# Shaping a minibinder against MsrB

The target is peptide methionine sulfoxide reductase MsrB from Burkholderia pseudomallei: MSGDRDDPRYPYPKDDAELRRRLTPMQYEVTQHAATEPPFTGEYTDTEDAGIYHCVVCGTALFESGAKYHSGCGWPSYFKPIDGEVIDEKMDYTHGMTRVEVRCNQCGAHLGHVFEDGPRDKTGLRYCINSAALNFEAKPERK

The starting design is a 90-residue minibinder: MSEEKLLRIARRLAKKYSPRELVKILQVFYRNYLAYGREAKNEEYAKEWLRSMYIIGKYLLEKLEKHDPESAEELREIMKKVEEEMRARQ

The predicted pose of the binder on its target:
Amino acid sequence: MSGDRDDPRYPYPKDDAELRRRLTPMQYEVTQHAATEPPFTGEYTDTEDAGIYHCVVCGTALFESGAKYHSGCGWPSYFKPIDGEVIDEKMDYTHGMTRVEVRCNQCGAHLGHVFEDGPRDKTGLRYCINSAALNFEAKPERK
Amino acid sequence: MSEEKLLRIARRLAKKYSPRELVKILQVFYRNYLAYGREAKNEEYAKEWLRSMYIIGKYLLEKLEKHDPESAEELREIMKKVEEEMRARQ
Repeated sequence: MSGDRDDPRYPYPKDDAELRRRLTPMQYEVTQHAATEPPFTGEYTDTEDAGIYHCVVCGTALFESGAKYHSGCGWPSYFKPIDGEVIDEKMDYTHGMTRVEVRCNQCGAHLGHVFEDGPRDKTGLRYCINSAALNFEAKPERK
Repeated sequence: MSEEKLLRIARRLAKKYSPRELVKILQVFYRNYLAYGREAKNEEYAKEWLRSMYIIGKYLLEKLEKHDPESAEELREIMKKVEEEMRARQ
């Protein structure tokens, strides 16, 4: 129960057959089995467009373009989520390293990891997120 | 992922990064394959890692051969390892 992506405490009702039908194989493996997409191949790795990044499983808004930056790691990187309450994080201090899985708090989908080597003039955090876990919603430019 | 999409990614990388940076990008790509892709339970997923590296790396090697032979040689060494991994999985 604890730590399980299918934990019923995640409020979004998931249906595995529906997910397999709707998600691409990469999206499914990343979100449901914590696979990592190959670096530099993700649709959003180098994207600079203004907008909101949503969970590909449940549609929850997770990150906004204003928090996105180029870390050189090969995956979309953000220095903070859009709201701390939409992310489920678990700190792991074993072996002197801080490694934490990042999940959507609504559906348990694996998103990526968070590291402490992010921009010091911001949060100091680097949310390293798979593009396959995200859908981007572009914001129209204002006049 | 289609070869067309992978080539678009390769072209974007070649425009954005210097020859030295492109070598480092392929090194990171290969190192992450060893850590995450090679040990994956899903064989098709592991093969997609290798295929992505191969298509992107081959394109980048062709772009660098005239302009930066030293970086091209470093890339060639990485590509040899990628090709060995591809053969090991066939």

The site centres on a target loop running through A35, T36, E37, P38, P39, F40 and T41, whose prolines and phenylalanine offer nonpolar surface. Binder L13, I25 and V28 gather around target F40, while binder F29 and W49 meet the prolines. Binder Y45 reaches target M26 on a nearby helix, and binder R12 and K16 form salt bridges with target D46.

All structures and binding outcomes here come from computation, not measurement. Each mutant is made from the current lead, initially the starting design.

## 1. I9N, F29W and N32F

Problem: Would swapping the current lead for the I9N, F29W and N32F mutant improve predicted binding?

Solution: No, it is probably a setback, and the lead stays. In the lead, binder I9 touches target T41, F29 covers target P38, P39 and T41, and N32 meets target W75. The mutant cannot be placed reliably. Losing a nonpolar contact or crowding helix 2 with larger rings could be responsible.

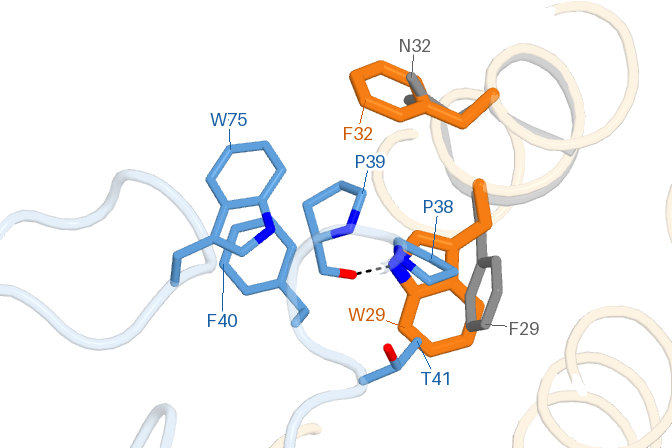
F29W and N32F near target P38, P39, F40 and W75, with the old binder overlaid on the new pose (old side chains gray, new orange, target blue). These views use one predicted model apiece and draw its polar contacts as dashes; the text follows the consensus of the predictions, so the two can differ.

## 2. R12N, V28F and Y45W

Problem: Do R12N, V28F and Y45W reduce predicted binding?

Solution: No, binding holds, though the changes are not kept. Both salt bridges to target D46 disappear. Binder position 28 trades target F40 for P39 and W75, while W45 keeps tyrosine's packing partners without its hydrogen bond to the target T36 backbone. Either these polar contacts matter little or the new packing offsets their loss.

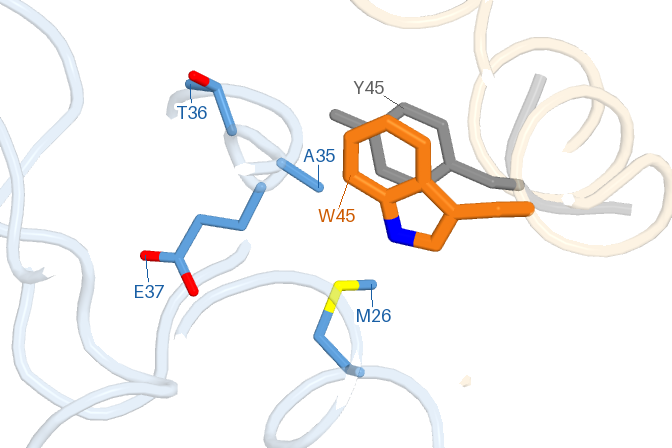
Y45W beside target M26, A35, T36 and E37.

## 3. L26M, Y36H and Y45F

Problem: With L26M, Y36H and Y45F, is the binder expected to hold on as well as before?

Solution: Yes, about as well, and the lead stays. Binder L26 and Y36 have no steady contacts to lose, while Y45F removes a hydroxyl and keeps the ring. The mutant's pose is uncertain, so contacts cannot explain the tie.

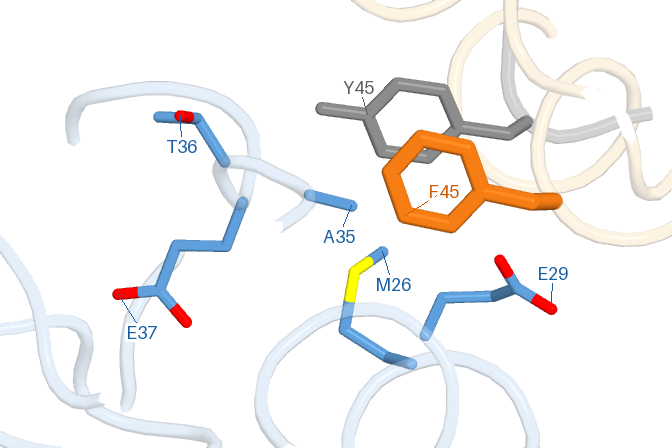
Y45F beside target M26, E29, A35 and T36.

## 4. M1S and Y45H

Problem: In which direction do M1S and Y45H shift predicted affinity?

Solution: Neither; it is about unchanged, and the lead stays. Binder H45 still meets target M26 and A35 and hydrogen-bonds to the T36 backbone, suggesting that a smaller polar ring can serve here. Binder position 1 loses only a glancing contact with target T41. The salt bridge from binder R12 again vanishes without a net cost.

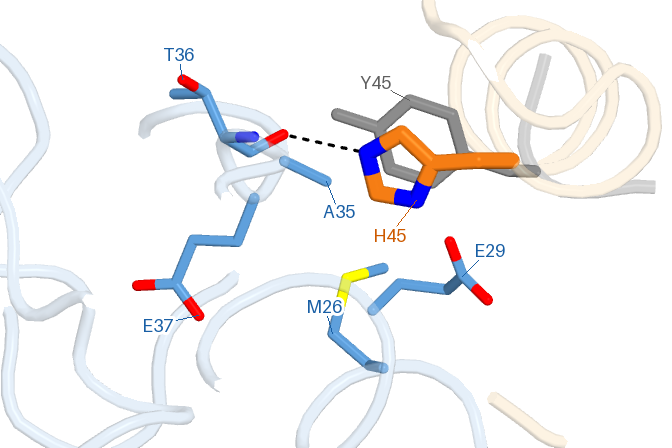
Y45H with target M26, E29, A35 and T36.

## 5. Y17F and W49Y

Problem: Is predicted binding gained or reduced with Y17F and W49Y?

Solution: Gained, and this mutant becomes the current lead. In a binder loop, Y17 only grazes target D46, whereas F17 rests against target F40, a natural partner for a nonpolar ring. On helix 3, Y49 keeps just target P38 of tryptophan's three partners. Binder A35, Y36 and E44 also gain contacts with target H95, A35 and P25, respectively. Either change could be behind the gain.

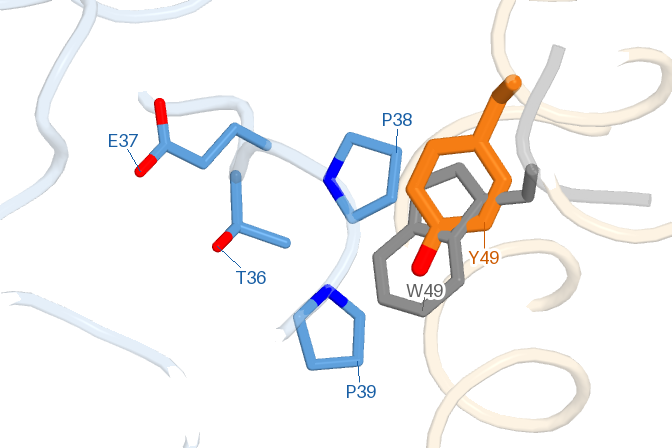
W49Y beside target T36, E37, P38 and P39.

## 6. Y36K and M53D

Problem: True or false: the Y36K and M53D mutant is predicted to bind less tightly than the current lead.

Solution: True, so both changes are dropped. Binder Y36, on helix 2, lies against target A35, T36 and H95 and hydrogen-bonds to R99. Lysine retains only the A35 contact, and its positive charge may suit the neighbourhood of target R99 poorly. Binder position 53 has no steady contact either way, though aspartate could unsettle helix 3.

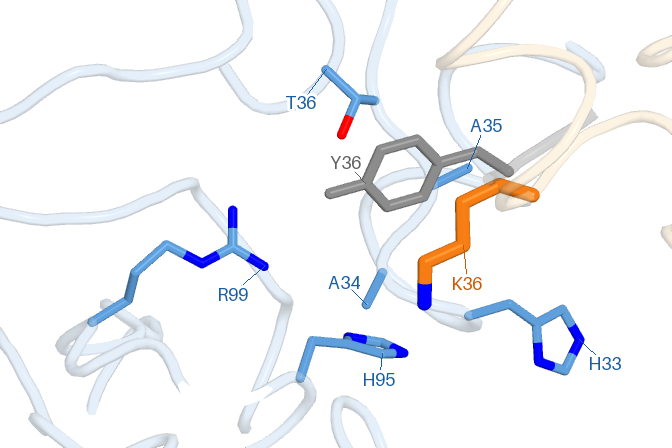
Y36K among target A35, T36, H95 and R99.

## 7. K5R, E39P and A40S

Problem: Would adopting K5R, E39P and A40S improve predicted binding?

Solution: Yes, an improvement, and all three carry forward. The contacts do not explain it: binder R5 and P39 make no steady contact, and S40 merely brushes target E29. Proline might stiffen the loop between helices 2 and 3, but its effect is not isolated.

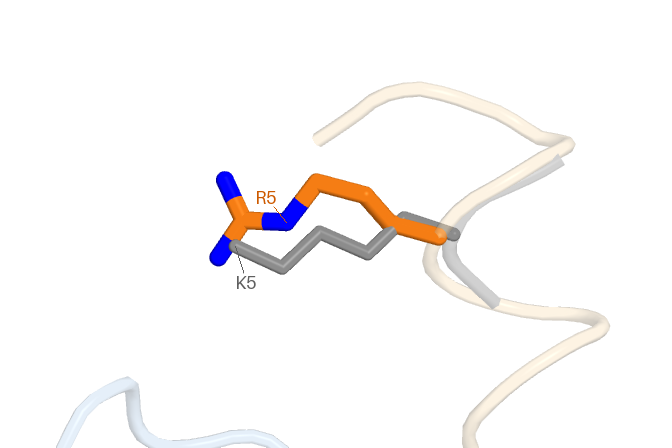
K5R, with no target residue near enough to draw.

## 8. Y45R and Y49F

Problem: Is the Y45R and Y49F mutant expected to hold the target as well as the lead does?

Solution: No, far less well, and it is set aside. Binder Y45 contacts target M26, E29 and A35 and bonds to the T36 backbone, while Y49 sits on target P38. No dependable pose emerges for the mutant. A flexible, charged arginine may be a poor substitute for the ring at 45, though the hydroxyl lost at 49 could also matter.

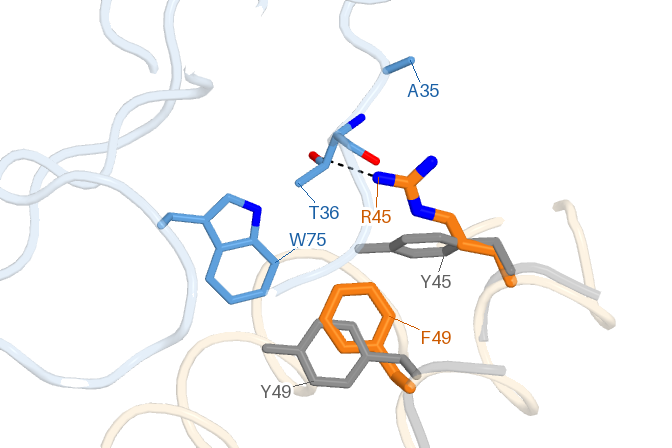
Y45R and Y49F near target A35, T36 and W75, with the old binder overlaid on the new pose.

## 9. Y36P and Y45R

Problem: Which way do Y36P and Y45R move computed affinity?

Solution: Sharply downward, so the lead stays. The binder gives up two rings that both touch target A35 and T36, and its placement becomes uncertain. Arginine at 45 is again suspect, but proline, lacking a backbone NH, could also distort helix 2.

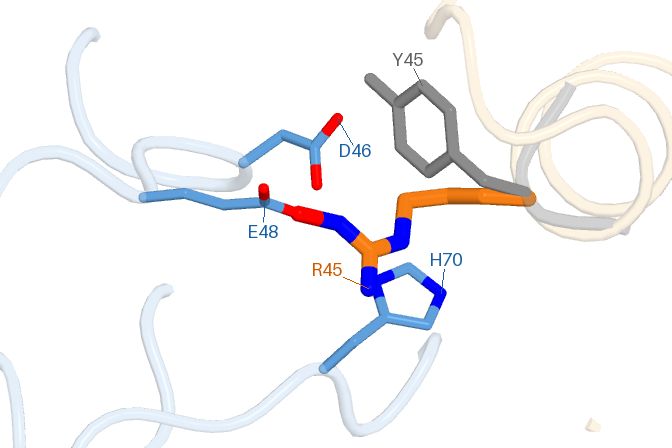
Y45R near target D46, E48 and H70, with the old binder overlaid on the new pose.

## 10. S40E and Y49F

Problem: Is modelled binding gained or reduced with S40E and Y49F?

Solution: Greatly reduced, and neither is kept. Binder S40 lies near target E29, so glutamate could bring like charges together. Phenylalanine at 49 could in principle still cover target P38, but there is no trustworthy pose to check. Y49F has now accompanied two losses, never alone.

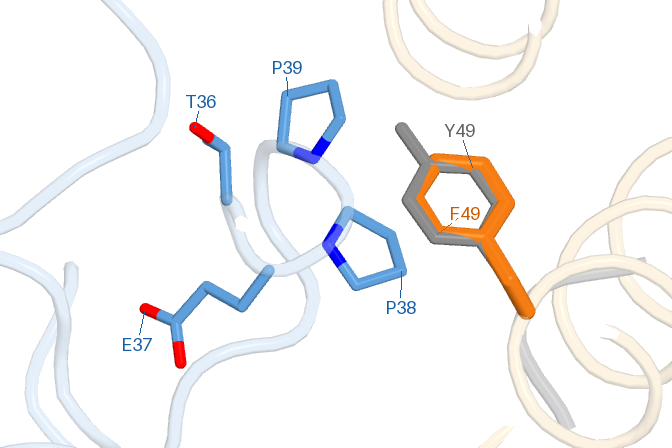
Y49F beside target T36, E37, P38 and P39.

## 11. Y36F and Y49L

Problem: True or false: Y36F and Y49L weaken predicted binding.

Solution: False; the mutant is predicted to bind far more tightly and becomes the current lead. Binder F36 keeps target A35, T36 and H95, and L49 keeps target P38. Around them, binder V28 gains target P39, and N32 meets target P38 and bonds to the T36 backbone, a bond that binder Y45 gives up. Trimming both side chains may let helix 2 settle more snugly against the loop, although neither change can claim sole credit.

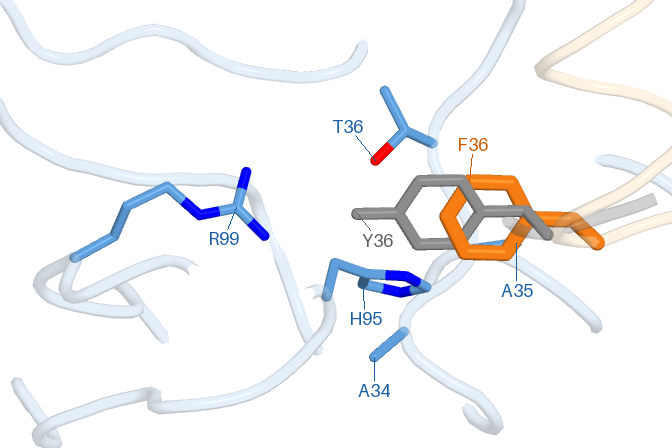
Y36F among target A35, T36, H95 and R99.

## 12. F36T, S40K and N42R

Problem: Would replacing the lead with the F36T, S40K and N42R mutant improve predicted binding?

Solution: No, it is a large setback and is discarded. The changes remove the ring at binder position 36 and replace N42, a loop residue hydrogen-bonded to target E29. Positive charges near that glutamate look attractive, but apparently do not compensate. The new contacts are unknown because the pose is unreliable.

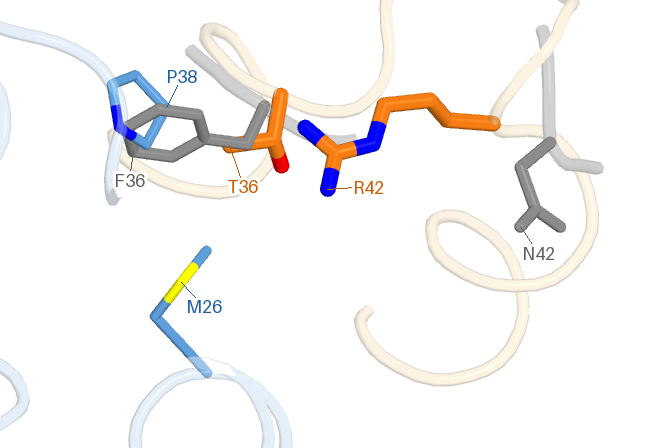
F36T and N42R near target M26 and P38, with the old binder overlaid on the new pose.

## 13. K16H, F17I and N42W

Problem: Do K16H, F17I and N42W reduce computed binding?

Solution: Yes, greatly, and the lead stays. Binder K16 now only grazes target D46, so the likelier causes are losing the F17 ring at target F40 or putting bulky tryptophan where N42 bonds to target E29. Without a settled pose, both remain inferences.

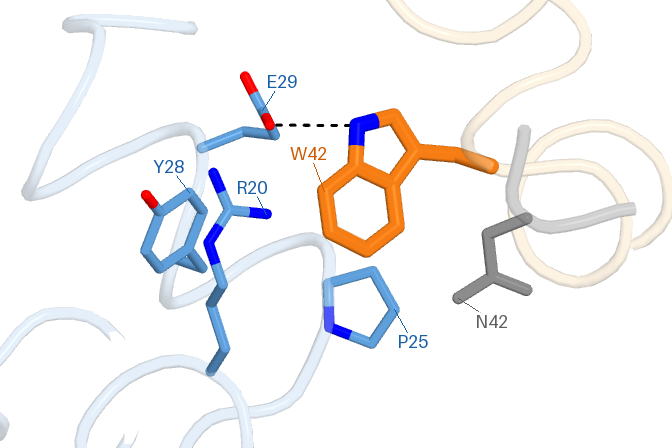
N42W near target P25, Y28 and E29, with the old binder overlaid on the new pose.

## 14. F36K and L49Y

Problem: With F36K and L49Y, is the binder predicted to hold on as well as before?

Solution: No, much less well, so both are dropped. Binder K36 bonds to the target A34 backbone but loses the ring's packing and sits near positively charged target R99. Y49 still meets target P38, yet the contacts that binder V28 and N32 gain in mutant 11 disappear, and binder Y45 again bonds to target T36. Charge repulsion and renewed bulk at 49 may both contribute.

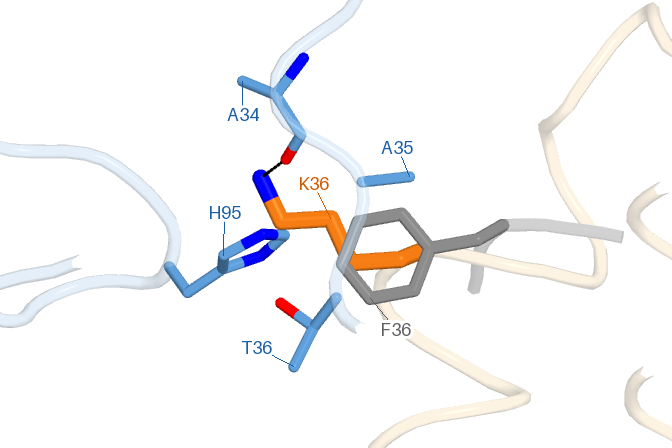
F36K beside target A34, A35, T36 and H95.

## 15. I9Y, L13V and N32F

Problem: In which direction do I9Y, L13V and N32F shift expected affinity?

Solution: Steeply downward, and the lead is retained. On helix 1, I9 meets target T41 and L13 meets target F40; tyrosine may be too large and valine too short. Phenylalanine at binder position 32 also lacks asparagine's side-chain amide for bonding to target T36. The pose is too uncertain to separate these explanations.

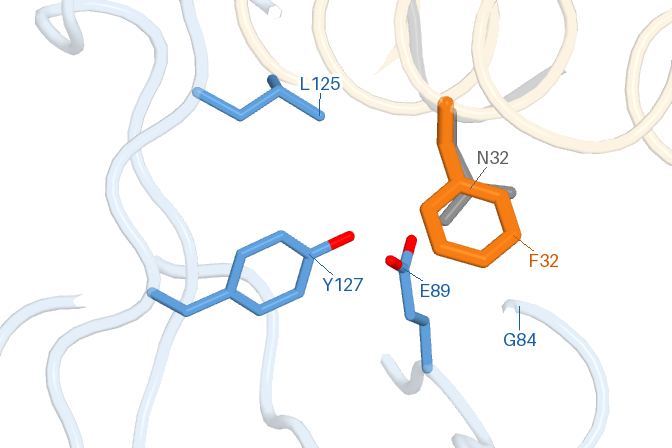
N32F near target G84, E89, L125 and Y127, with the old binder overlaid on the new pose.

## 16. F29S and Y45W

Problem: Is predicted binding gained or reduced with F29S and Y45W?

Solution: Greatly reduced, and neither carries forward. Binder F29 spans target P38, P39 and T41, while Y45 now lies on target P25, M26 and E29. The mutant has no clear placement. Small, polar serine seems the likelier cause, since Y45W is tolerated in mutant 2, albeit in a different background.

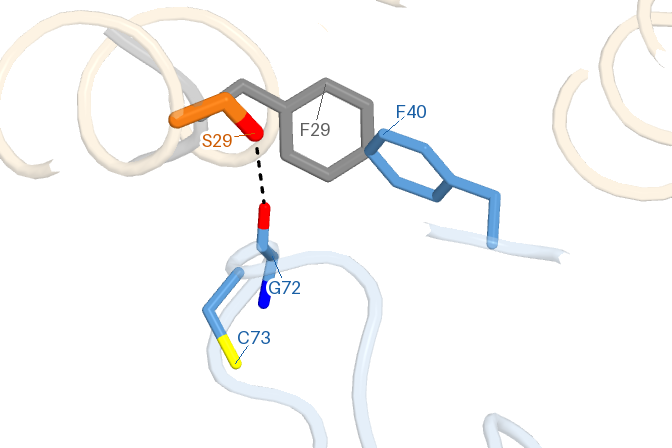
F29S near target F40, G72 and C73, with the old binder overlaid on the new pose.

## 17. R5K, F36G and S40E

Problem: True or false: the R5K, F36G and S40E mutant is predicted to bind less tightly than the lead.

Solution: True, by a wide margin, so the lead stands. Binder R5 only skims target T41, G42 and E43, and lysine preserves its charge. More plausibly, glycine forfeits the F36 packing and loosens helix 2, or binder E40 repels target E29. No reliable pose confirms either.

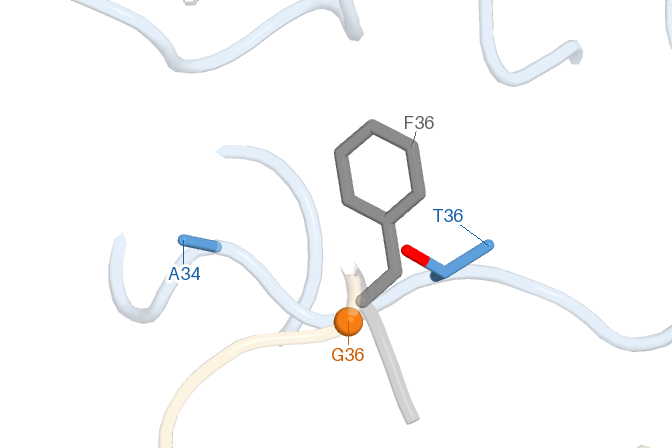
F36G near target A34 and T36, with the old binder overlaid on the new pose.

## What this target wants

The best design is mutant 11, carrying K5R, Y17F, Y36F, E39P, A40S and W49L relative to the start. Its interface is confidently modelled, and its predicted binding is far better than the starting design's.

Its sequence is: MSEERLLRIARRLAKKFSPRELVKILQVFYRNYLAFGRPSKNEEYAKELLRSMYIIGKYLLEKLEKHDPESAEELREIMKKVEEEMRARQ

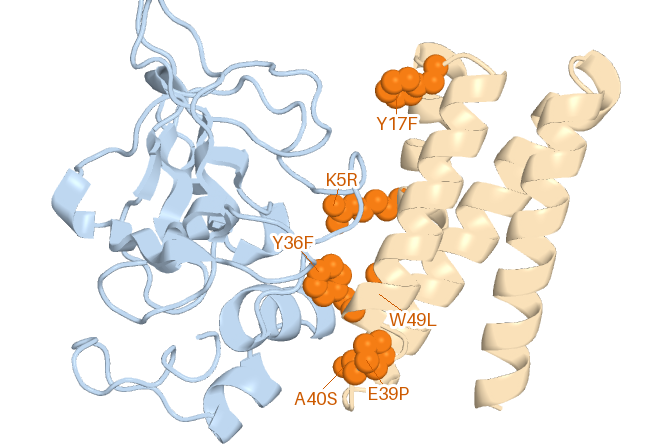
The final complex, with the target pale blue, the binder pale orange and side chains that differ from the start as orange spheres.

The predictions favor nonpolar cover for the target's loop: binder L13, F17 and I25 around target F40, binder V28, F29 and L49 over the two prolines, and binder I9 on target T41. They also favor an aromatic ring at binder position 36 against target A35, T36 and H95, with F36 plus L49 the best pairing tried. Position 45 appears to accept several rings near target M26. Binder asparagines 32 and 42 supply hydrogen bonds to the target T36 backbone and to E29, whereas salt bridges to target D46 seem dispensable.

Because changes come in groups, the warnings are inferences. The predictions disfavor lysine, proline or small side chains at binder position 36, serine at 29, bulky replacements at 32 and 42, arginine at 45, phenylalanine at 49, and glutamate at 40 beside target E29.